Fitting a nanobody to a Pseudomonas conserved domain protein

A protein surface made of strands and loops poses a mixed chemical problem. Its polar groups need new partners when a binder displaces their water, while its greasy side chains need a close fit. This site, on a conserved domain protein from Pseudomonas, has both, and the binder facing it is a nanobody.

The target sequence is: MTSQNKNWIVRDDRASDVNTLTVAGVVPTTASNTFPMLTVSNTQGGTGQLVLNLTYKTEDYGLQVMGEAQVIYTQPSDPTITSVWIYQDNKLLVGIDDITVIH

The starting nanobody is: EVQLVESGGGLVQPGGSLRLSCAASGFPFFIYFMSWVRQAPGKGLEWIGRINLFGDTAYNPSLKSLVTISRDNSKNTLYLQMNSLRAEDTATYYCARQRIGFYIPYYDSIGGLDYWGQGTTVTVSS

A model of the two together, with the target as the first chain:
Amino acid sequence: MTSQNKNWIVRDDRASDVNTLTVAGVVPTTASNTFPMLTVSNTQGGTGQLVLNLTYKTEDYGLQVMGEAQVIYTQPSDPTITSVWIYQDNKLLVGIDDITVIH
Amino acid sequence: EVQLVESGGGLVQPGGSLRLSCAASGFPFFIYFMSWVRQAPGKGLEWIGRINLFGDTAYNPSLKSLVTISRDNSKNTLYLQMNSLRAEDTATYYCARQRIGFYIPYYDSIGGLDYWGQGTTVTVSS
């Protein structure tokens, strides 16, 4: 599995005063009232895989304006996670196996 | 306690160059889009440009040839390089943080800036 998407980073900060795994990305938006979210998938991945879903929440009022937004997911640091797999609408969006580790 | 502190402003002659810095603290700087905005005396806010977490930039088209935005995530610092300065570039220059999850139009991004520095003043005068 190879990462090809420059718009995603996974960072696992294992310092005892931080202890946080962060998945961050830049995603497109098509309206000013559409907000991206990353949530943990109920679909099980393989060993060492963190599986997330990208979804968009739409509010009541907005303009049809092309743009982008950053999206973030955090959890406690977990050295057993070696890759992150992000799905949208049941299709693989990106796989990330080059996790940046900070001590 | 998010903090953004701009520095590097001052008096510069027309045609000169100046580099501004913005020191960030109190948040995980590396995941945020950051913007520079300026306000000339008695005028409204003018968006200069932004830089995303990967170093990709977007600029106000009217300023694109005069400015360069960069960041150093290891130092939690945002930079603005300005060249060929003119009297009309006299302004207070602000760095600002983009709210996560908020849409960002490709060319004008004053909306969604949730924390601002106090600004640094640049005066272009002979």

All structures and outcomes here are computed rather than measured, and real binding may differ. Residues are numbered sequentially along each chain, with no antibody numbering scheme. Each round makes substitutions in the running best, initially the starting nanobody, and is judged against it.

Round 1 puts phenylalanine in place of Ile31, tyrosine in place of Ile104 and serine in place of Tyr106. Under these substitutions, predicted affinity hardly moves. In the binder's CDR1 loop, Phe31 keeps the contacts with target Ala24 and Ile72 and also reaches Ile9, Arg11 and Thr22. In CDR3, position 104 loses its backbone hydrogen bond to target Glu68, and Ser106 lets go of target Met66, Gly67 and Glu68. The gains and losses may cancel, and nothing is carried forward.

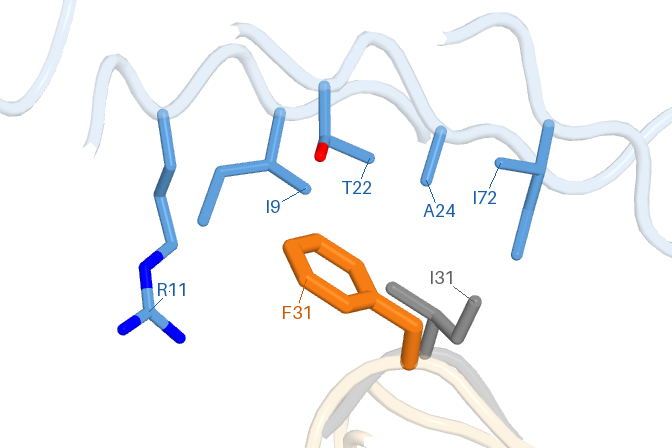
Phenylalanine in place of Ile31 near target Ile9, Arg11, Thr22, Ala24 and Ile72, with the old side chain gray, the new one orange and target residues blue. Here and below, any dashes link polar atoms that lie close in one sampled model; the text follows the consensus of the predictions, so the two can differ.

Round 2 tries asparagine in place of Arg50, in CDR2. All told, the variant is predicted to bind much as before. Arginine forms a salt bridge with target Glu68, whereas the shorter, neutral asparagine makes no lasting contact. The charge pair seems to add little here, though Arg50 stays.

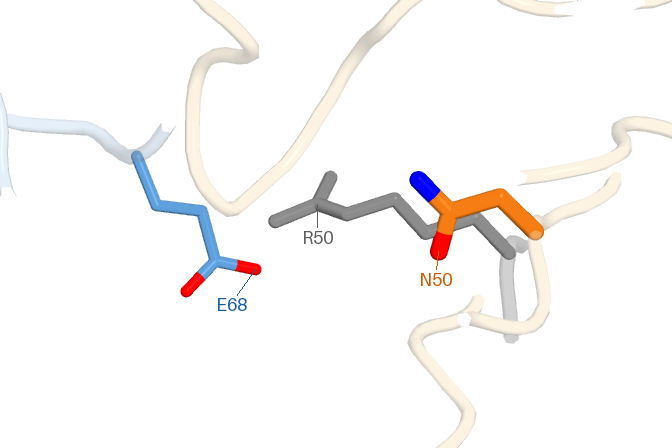
Asparagine in place of Arg50, beside target Glu68.

In round 3, if the binder takes threonine in place of Tyr32, serine in place of Ile100 and glutamate in place of Tyr103, it is expected to bind less strongly. Beforehand, Tyr32 grazes target Gln70, Ile100 rests on target Gln70 and Ile72, and Tyr103 lies against target Ser32 and Val65. The variant cannot be placed reliably on the target, so lost hydrophobic packing is only a possible cause.

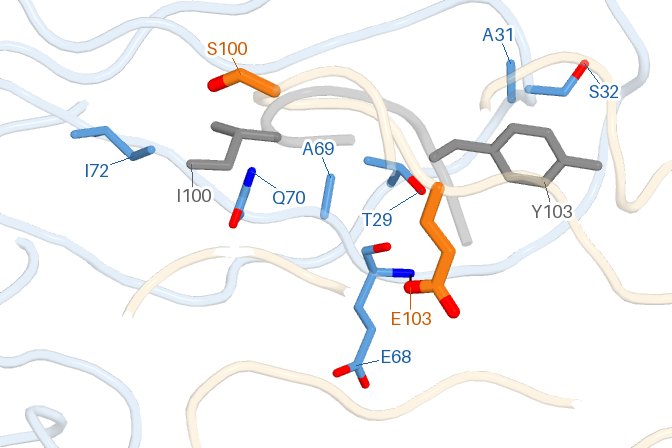
Glutamate in place of Tyr103 and serine in place of Ile100, near target Ser32, Gln70 and Ile72.

Round 4 looks at proline in place of Tyr103, and the prediction is greatly enhanced binding. Where tyrosine touches target Ser32 and Val65, proline nestles against Thr29, Ser32, Thr34 and Phe35. Further along CDR3, Pro105 takes over target Val65 and Tyr106 pairs its backbone with that of target Met66. Binder Ile31 also gains a backbone hydrogen bond to target Gln70. The compact, rigid ring probably fits this patch better and helps align the loop with the target's strand. This variant becomes the running best.

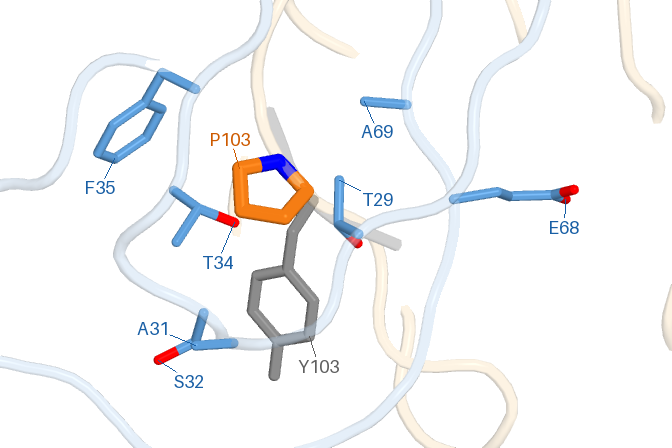
Proline in place of Tyr103, among target Thr29, Ser32, Thr34 and Phe35.

Round 5 puts alanine in place of Ile100. By the model's reckoning, it binds about as well as the running best. Alanine still meets target Gln70 and Ile72, and binder Tyr32 now leans on that isoleucine too, perhaps making up for the lost bulk. Ile100 stays.

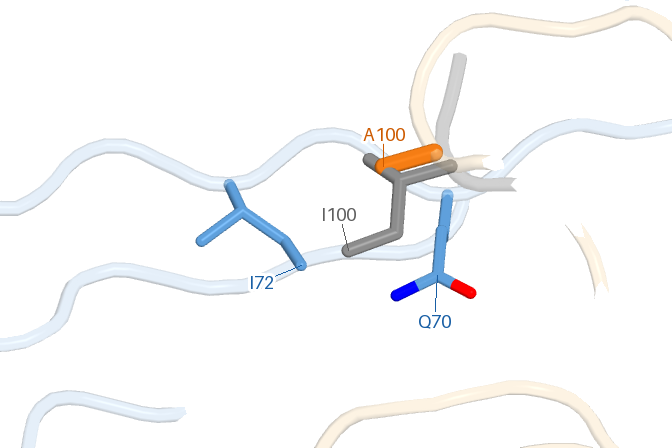
Alanine in place of Ile100, next to target Gln70 and Ile72.

Under round 6's tyrosine in place of Phe102, computed affinity holds about level. Either ring lies against target Phe35, and the added hydroxyl finds no partner on the target. The binder keeps Phe102.

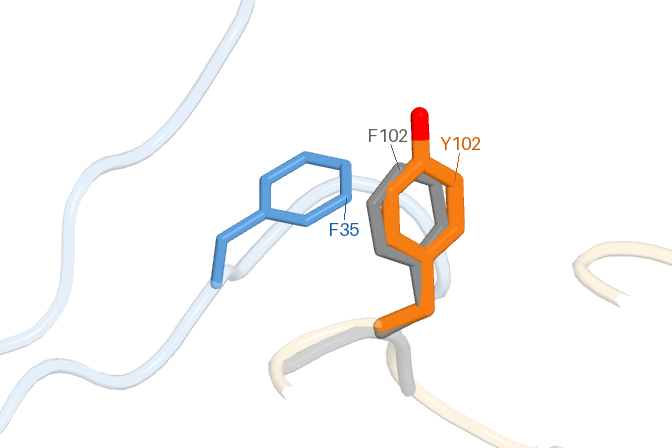
Tyrosine in place of Phe102, beside target Phe35.

Round 7 combines tyrosine in place of Gln98 with glycine in place of Asp108. All told, this variant binds more strongly in the model and becomes the running best. Neither CDR3 position holds a steady contact before or after. Elsewhere, binder Phe33 gains target Ala69, while binder Arg50 presses against target Glu68 and binder Asn52 hydrogen-bonds to it. Binder Phe102 leaves target Phe35, and binder Tyr106 loses its bond to the backbone of target Gly67. The benefit looks indirect, perhaps through loop shape, and cannot be assigned to either substitution.

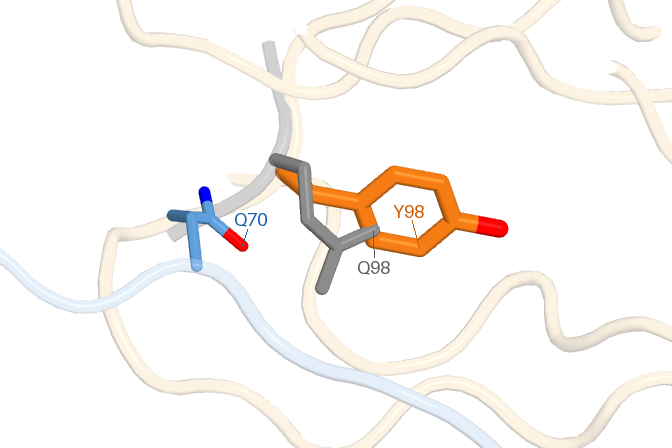
Tyrosine in place of Gln98, with target Gln70.

In round 8, if this updated binder takes alanine in place of Ile100, it is expected to bind about as strongly. This time the methyl group only brushes target Gln70 and Ile72, suggesting that isoleucine's packing there is dispensable. The running best is unchanged.

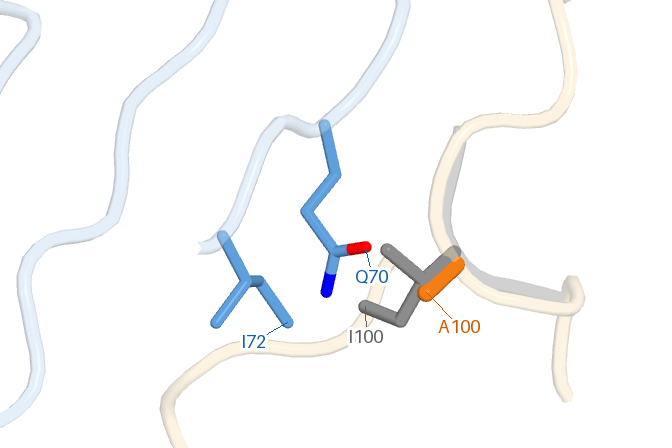
Alanine in place of Ile100, shown with target Gln70 and Ile72.

Round 9 looks at leucine in place of Asn52 and tyrosine in place of Pro103, and the prediction is sharply reduced binding. Leucine still touches target Val26 but cannot supply asparagine's hydrogen bond to Glu68. Tyr103 trades target Phe35 for Val65. Binder Phe33 and Arg50 also stop packing against target Glu68, and new contacts from binder Phe30 and Leu53 apparently fail to compensate. Either substitution could contribute.

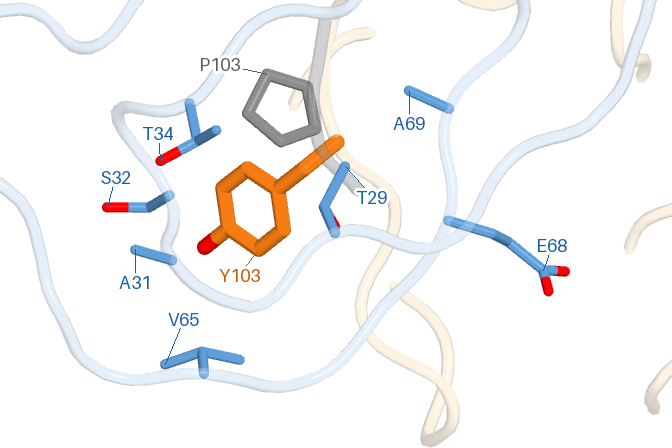
Tyrosine in place of Pro103, near target Thr29, Ser32, Val65 and Glu68.

Round 10 puts histidine in place of Phe33 and methionine in place of Gly101. By the model's reckoning, this is a weaker binder than the running best. His33 gains a hydrogen bond to target Gln70 but loses target Val26, as does binder Asn52. Met101 preserves the backbone pairing with target Gln70. Uncovering the hydrophobic valine is a plausible cost, although methionine may share the blame.

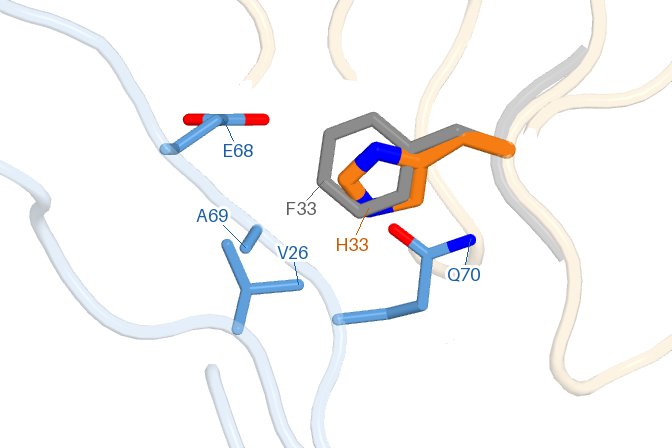
Histidine in place of Phe33, among target Val26, Glu68, Ala69 and Gln70.

Round 11 brings arginine in place of Phe54, methionine in place of Tyr98 and leucine in place of Tyr106. Under these substitutions, predicted affinity falls steeply. Phe54, in CDR2, spans target Lys6, Asn7, Trp8, Ile9 and Val26. Arginine hydrogen-bonds to Asn7 but abandons the hydrophobic part of that patch, and brings a positive charge near the lysine. Leu106 keeps its backbone pairing but loses target Glu68, while Met98 gains a backbone hydrogen bond to target Gln70. The new polar contacts seem a poor exchange for the aromatic packing.

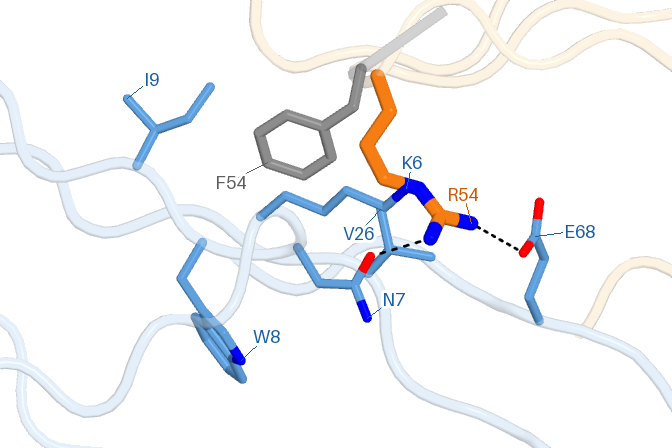
Arginine in place of Phe54, near target Lys6, Asn7, Trp8, Ile9 and Val26.

Round 12 has leucine in place of Ile100, tyrosine in place of Gly101 and glycine in place of Pro105. All told, the variant is predicted to bind more weakly. Leu100 keeps isoleucine's partners, and Tyr101 reaches target Ile72 and still bonds to Gln70, though no longer backbone to backbone. Gly105 gives up target Val65 and only skims Met66 and Gly67. A floppier, less well paired loop may explain the decline.

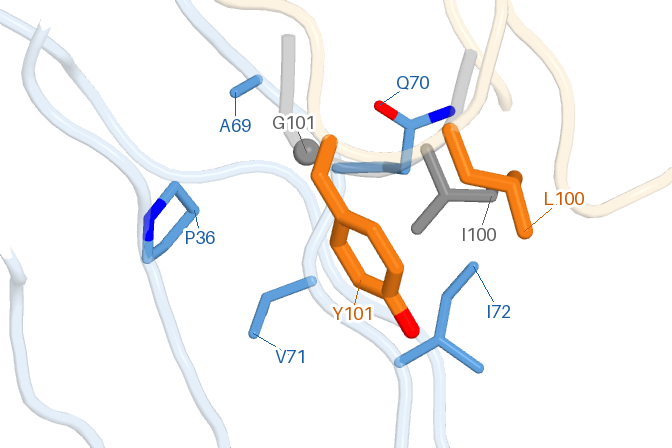
Tyrosine in place of Gly101 and leucine in place of Ile100, near target Pro36, Gln70 and Ile72.

In round 13, if the binder takes proline in place of Ile100, tyrosine in place of Pro103 and phenylalanine in place of Leu113, it is expected to bind far less strongly. Pro100 scarcely reaches target Gln70 and Ile72, and position 113 stays out of contact. Tyr103 again leaves target Phe35 for Val65, which binder Pro105 loses, and binder Asn52 drops its bond to target Glu68. The tyrosine may be crowding its neighbor, though proline at 100 could also distort the loop.

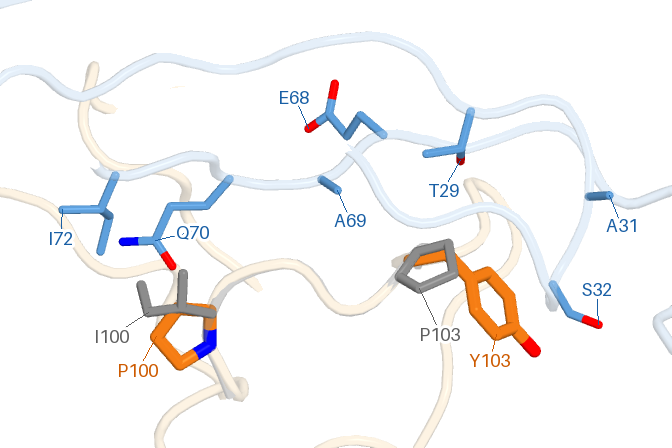
Tyrosine in place of Pro103 and proline in place of Ile100, near target Thr29, Ser32, Gln70 and Ile72.

Round 14 looks at glutamate in place of Gly101, and the prediction is little change in binding. The backbone bond to target Gln70 survives, the new side chain meets target Pro36 and Val71, and binder Phe102 regains target Phe35. There is evidently room here, but the cost of partly burying a charge may offset the packing. Gly101 stays.

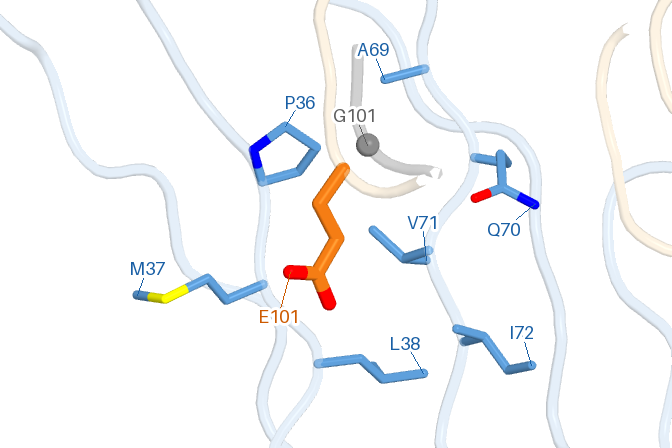
Glutamate in place of Gly101, near target Pro36, Gln70 and Val71.

Round 15 puts serine in place of Arg99 and phenylalanine in place of Tyr106. By the model's reckoning, the variant roughly matches the running best, and it is not kept. Position 99 is marginal either way, brushing target Phe35 before and Gln70 after. Phe106 retains the backbone bond to target Met66 and the packing along Met66, Gly67 and Glu68, so the hydroxyl appears unnecessary.

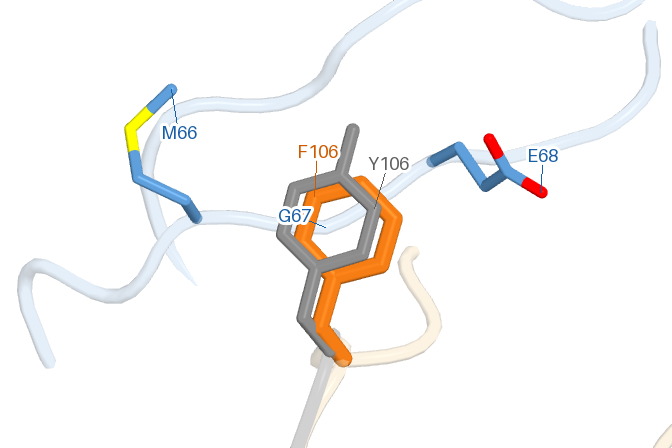
Phenylalanine in place of Tyr106, alongside target Met66, Gly67 and Glu68.

Round 16 pairs isoleucine in place of Gly101 with phenylalanine in place of Pro105. Under these substitutions, computed affinity drops a long way. Ile101 loses the backbone bond to target Gln70 and merely grazes Phe35. Phe105 keeps target Val65 and reaches Ser32, which binder Pro103 loses, while binder Tyr106 comes unpaired from target Met66. Branching next to the backbone at 101, bulk at 105, or both may pry the loop away.

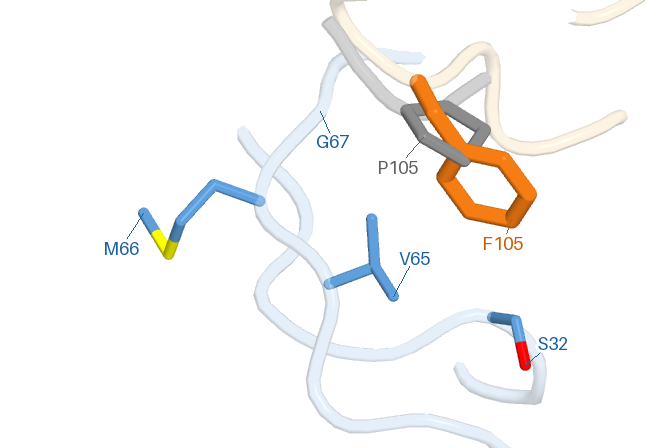
Phenylalanine in place of Pro105, near target Ser32, Val65, Met66 and Gly67.

Round 17 has glutamine in place of Ile31, alanine in place of Ile100 and arginine in place of Gly101. All told, the variant is predicted to bind more strongly, and it becomes the running best. Gln31 gives up target Ala24, keeps Ile72 and makes a backbone hydrogen bond to Gln70. Arg101 lies against target Pro36 and adds hydrogen bonding to Gln70 on top of the existing backbone pairing. Ala100 largely withdraws from the target, and binder Phe30 gains target Ile9. Since alanine alone is neutral, the other substitutions are likelier sources of the gain, but neither is tested separately.

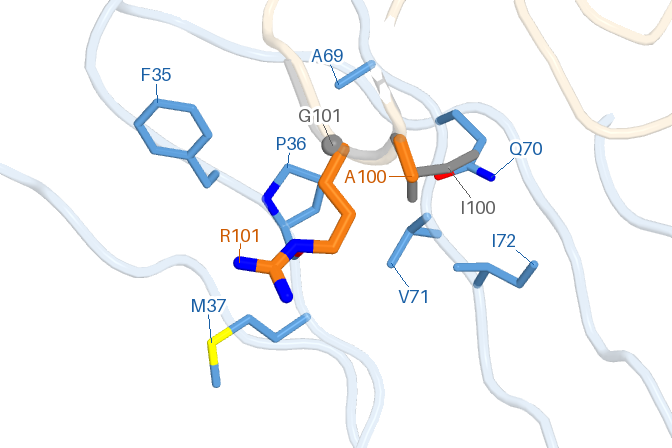
Arginine in place of Gly101 and alanine in place of Ile100, near target Pro36, Gln70 and Ile72.

In round 18, if the binder takes glycine in place of Arg101 and tyrosine in place of Pro103, it is expected to bind much less strongly. Gly101 loses target Pro36 and the backbone pairing with Gln70, though it still hydrogen-bonds to that residue. Tyr103 once more swaps target Phe35 for Val65. The effects are not separated here, but every variant that restores this tyrosine suffers a large predicted loss, consistent with round 4.

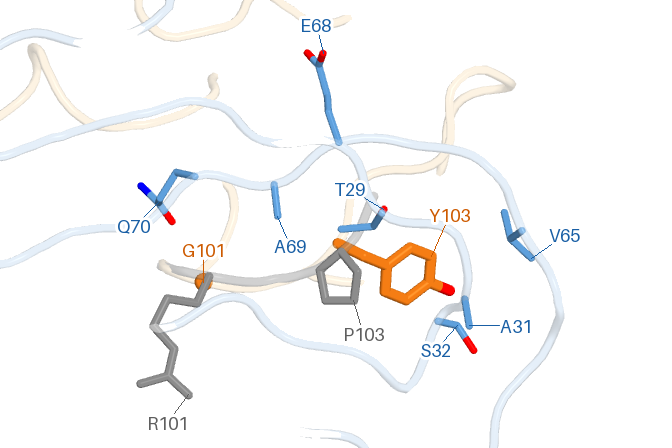
Tyrosine in place of Pro103 and glycine in place of Arg101, near target Thr29, Ser32, Val65 and Gln70.

The best design overall is the round 17 variant, which differs from the start by carrying Gln31, Tyr98, Ala100, Arg101, Pro103 and Gly108. It is predicted to bind far better than the starting nanobody, and its interface is modelled with confidence.

Its sequence is: EVQLVESGGGLVQPGGSLRLSCAASGFPFFQYFMSWVRQAPGKGLEWIGRINLFGDTAYNPSLKSLVTISRDNSKNTLYLQMNSLRAEDTATYYCARYRARFPIPYYGSIGGLDYWGQGTTVTVSS

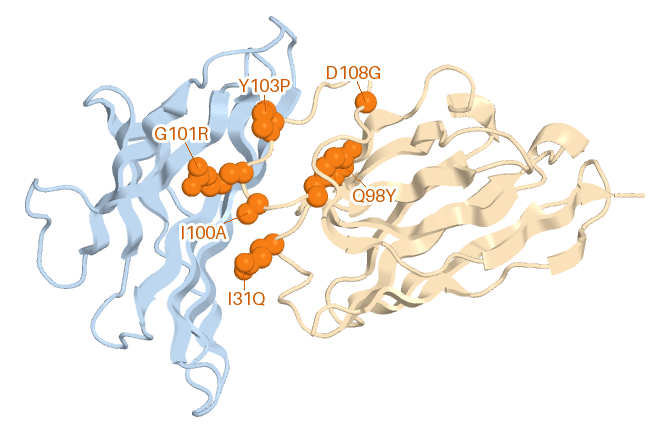
The whole final complex, with the target pale blue, the binder pale orange and the side chains that differ from the start as orange spheres.

Above all, the predictions favor a CDR3 whose backbone pairs with the target's, joining binder positions 101, 104 and 106 to target Gln70, Glu68 and Met66. The clearest side-chain preference is proline at 103, against target Thr29, Ser32 and Phe35. The better designs also keep proline at 105, over target Val65, and an aromatic ring at 106. Position 101 accepts glycine, glutamate or, in the best design, arginine, all with the pairing intact, and position 100 needs no more than alanine.

In the other loops, the predictions favor phenylalanines at binder positions 33 and 54 around target Val26, and asparagine at 52 as a hydrogen-bond partner for target Glu68, although this evidence comes from combined substitutions. The salt bridge from binder Arg50 seems to matter less. The main thing to avoid is tyrosine at 103, followed by combinations that unpair the CDR3 backbone or trade hydrophobic cover for polar contacts.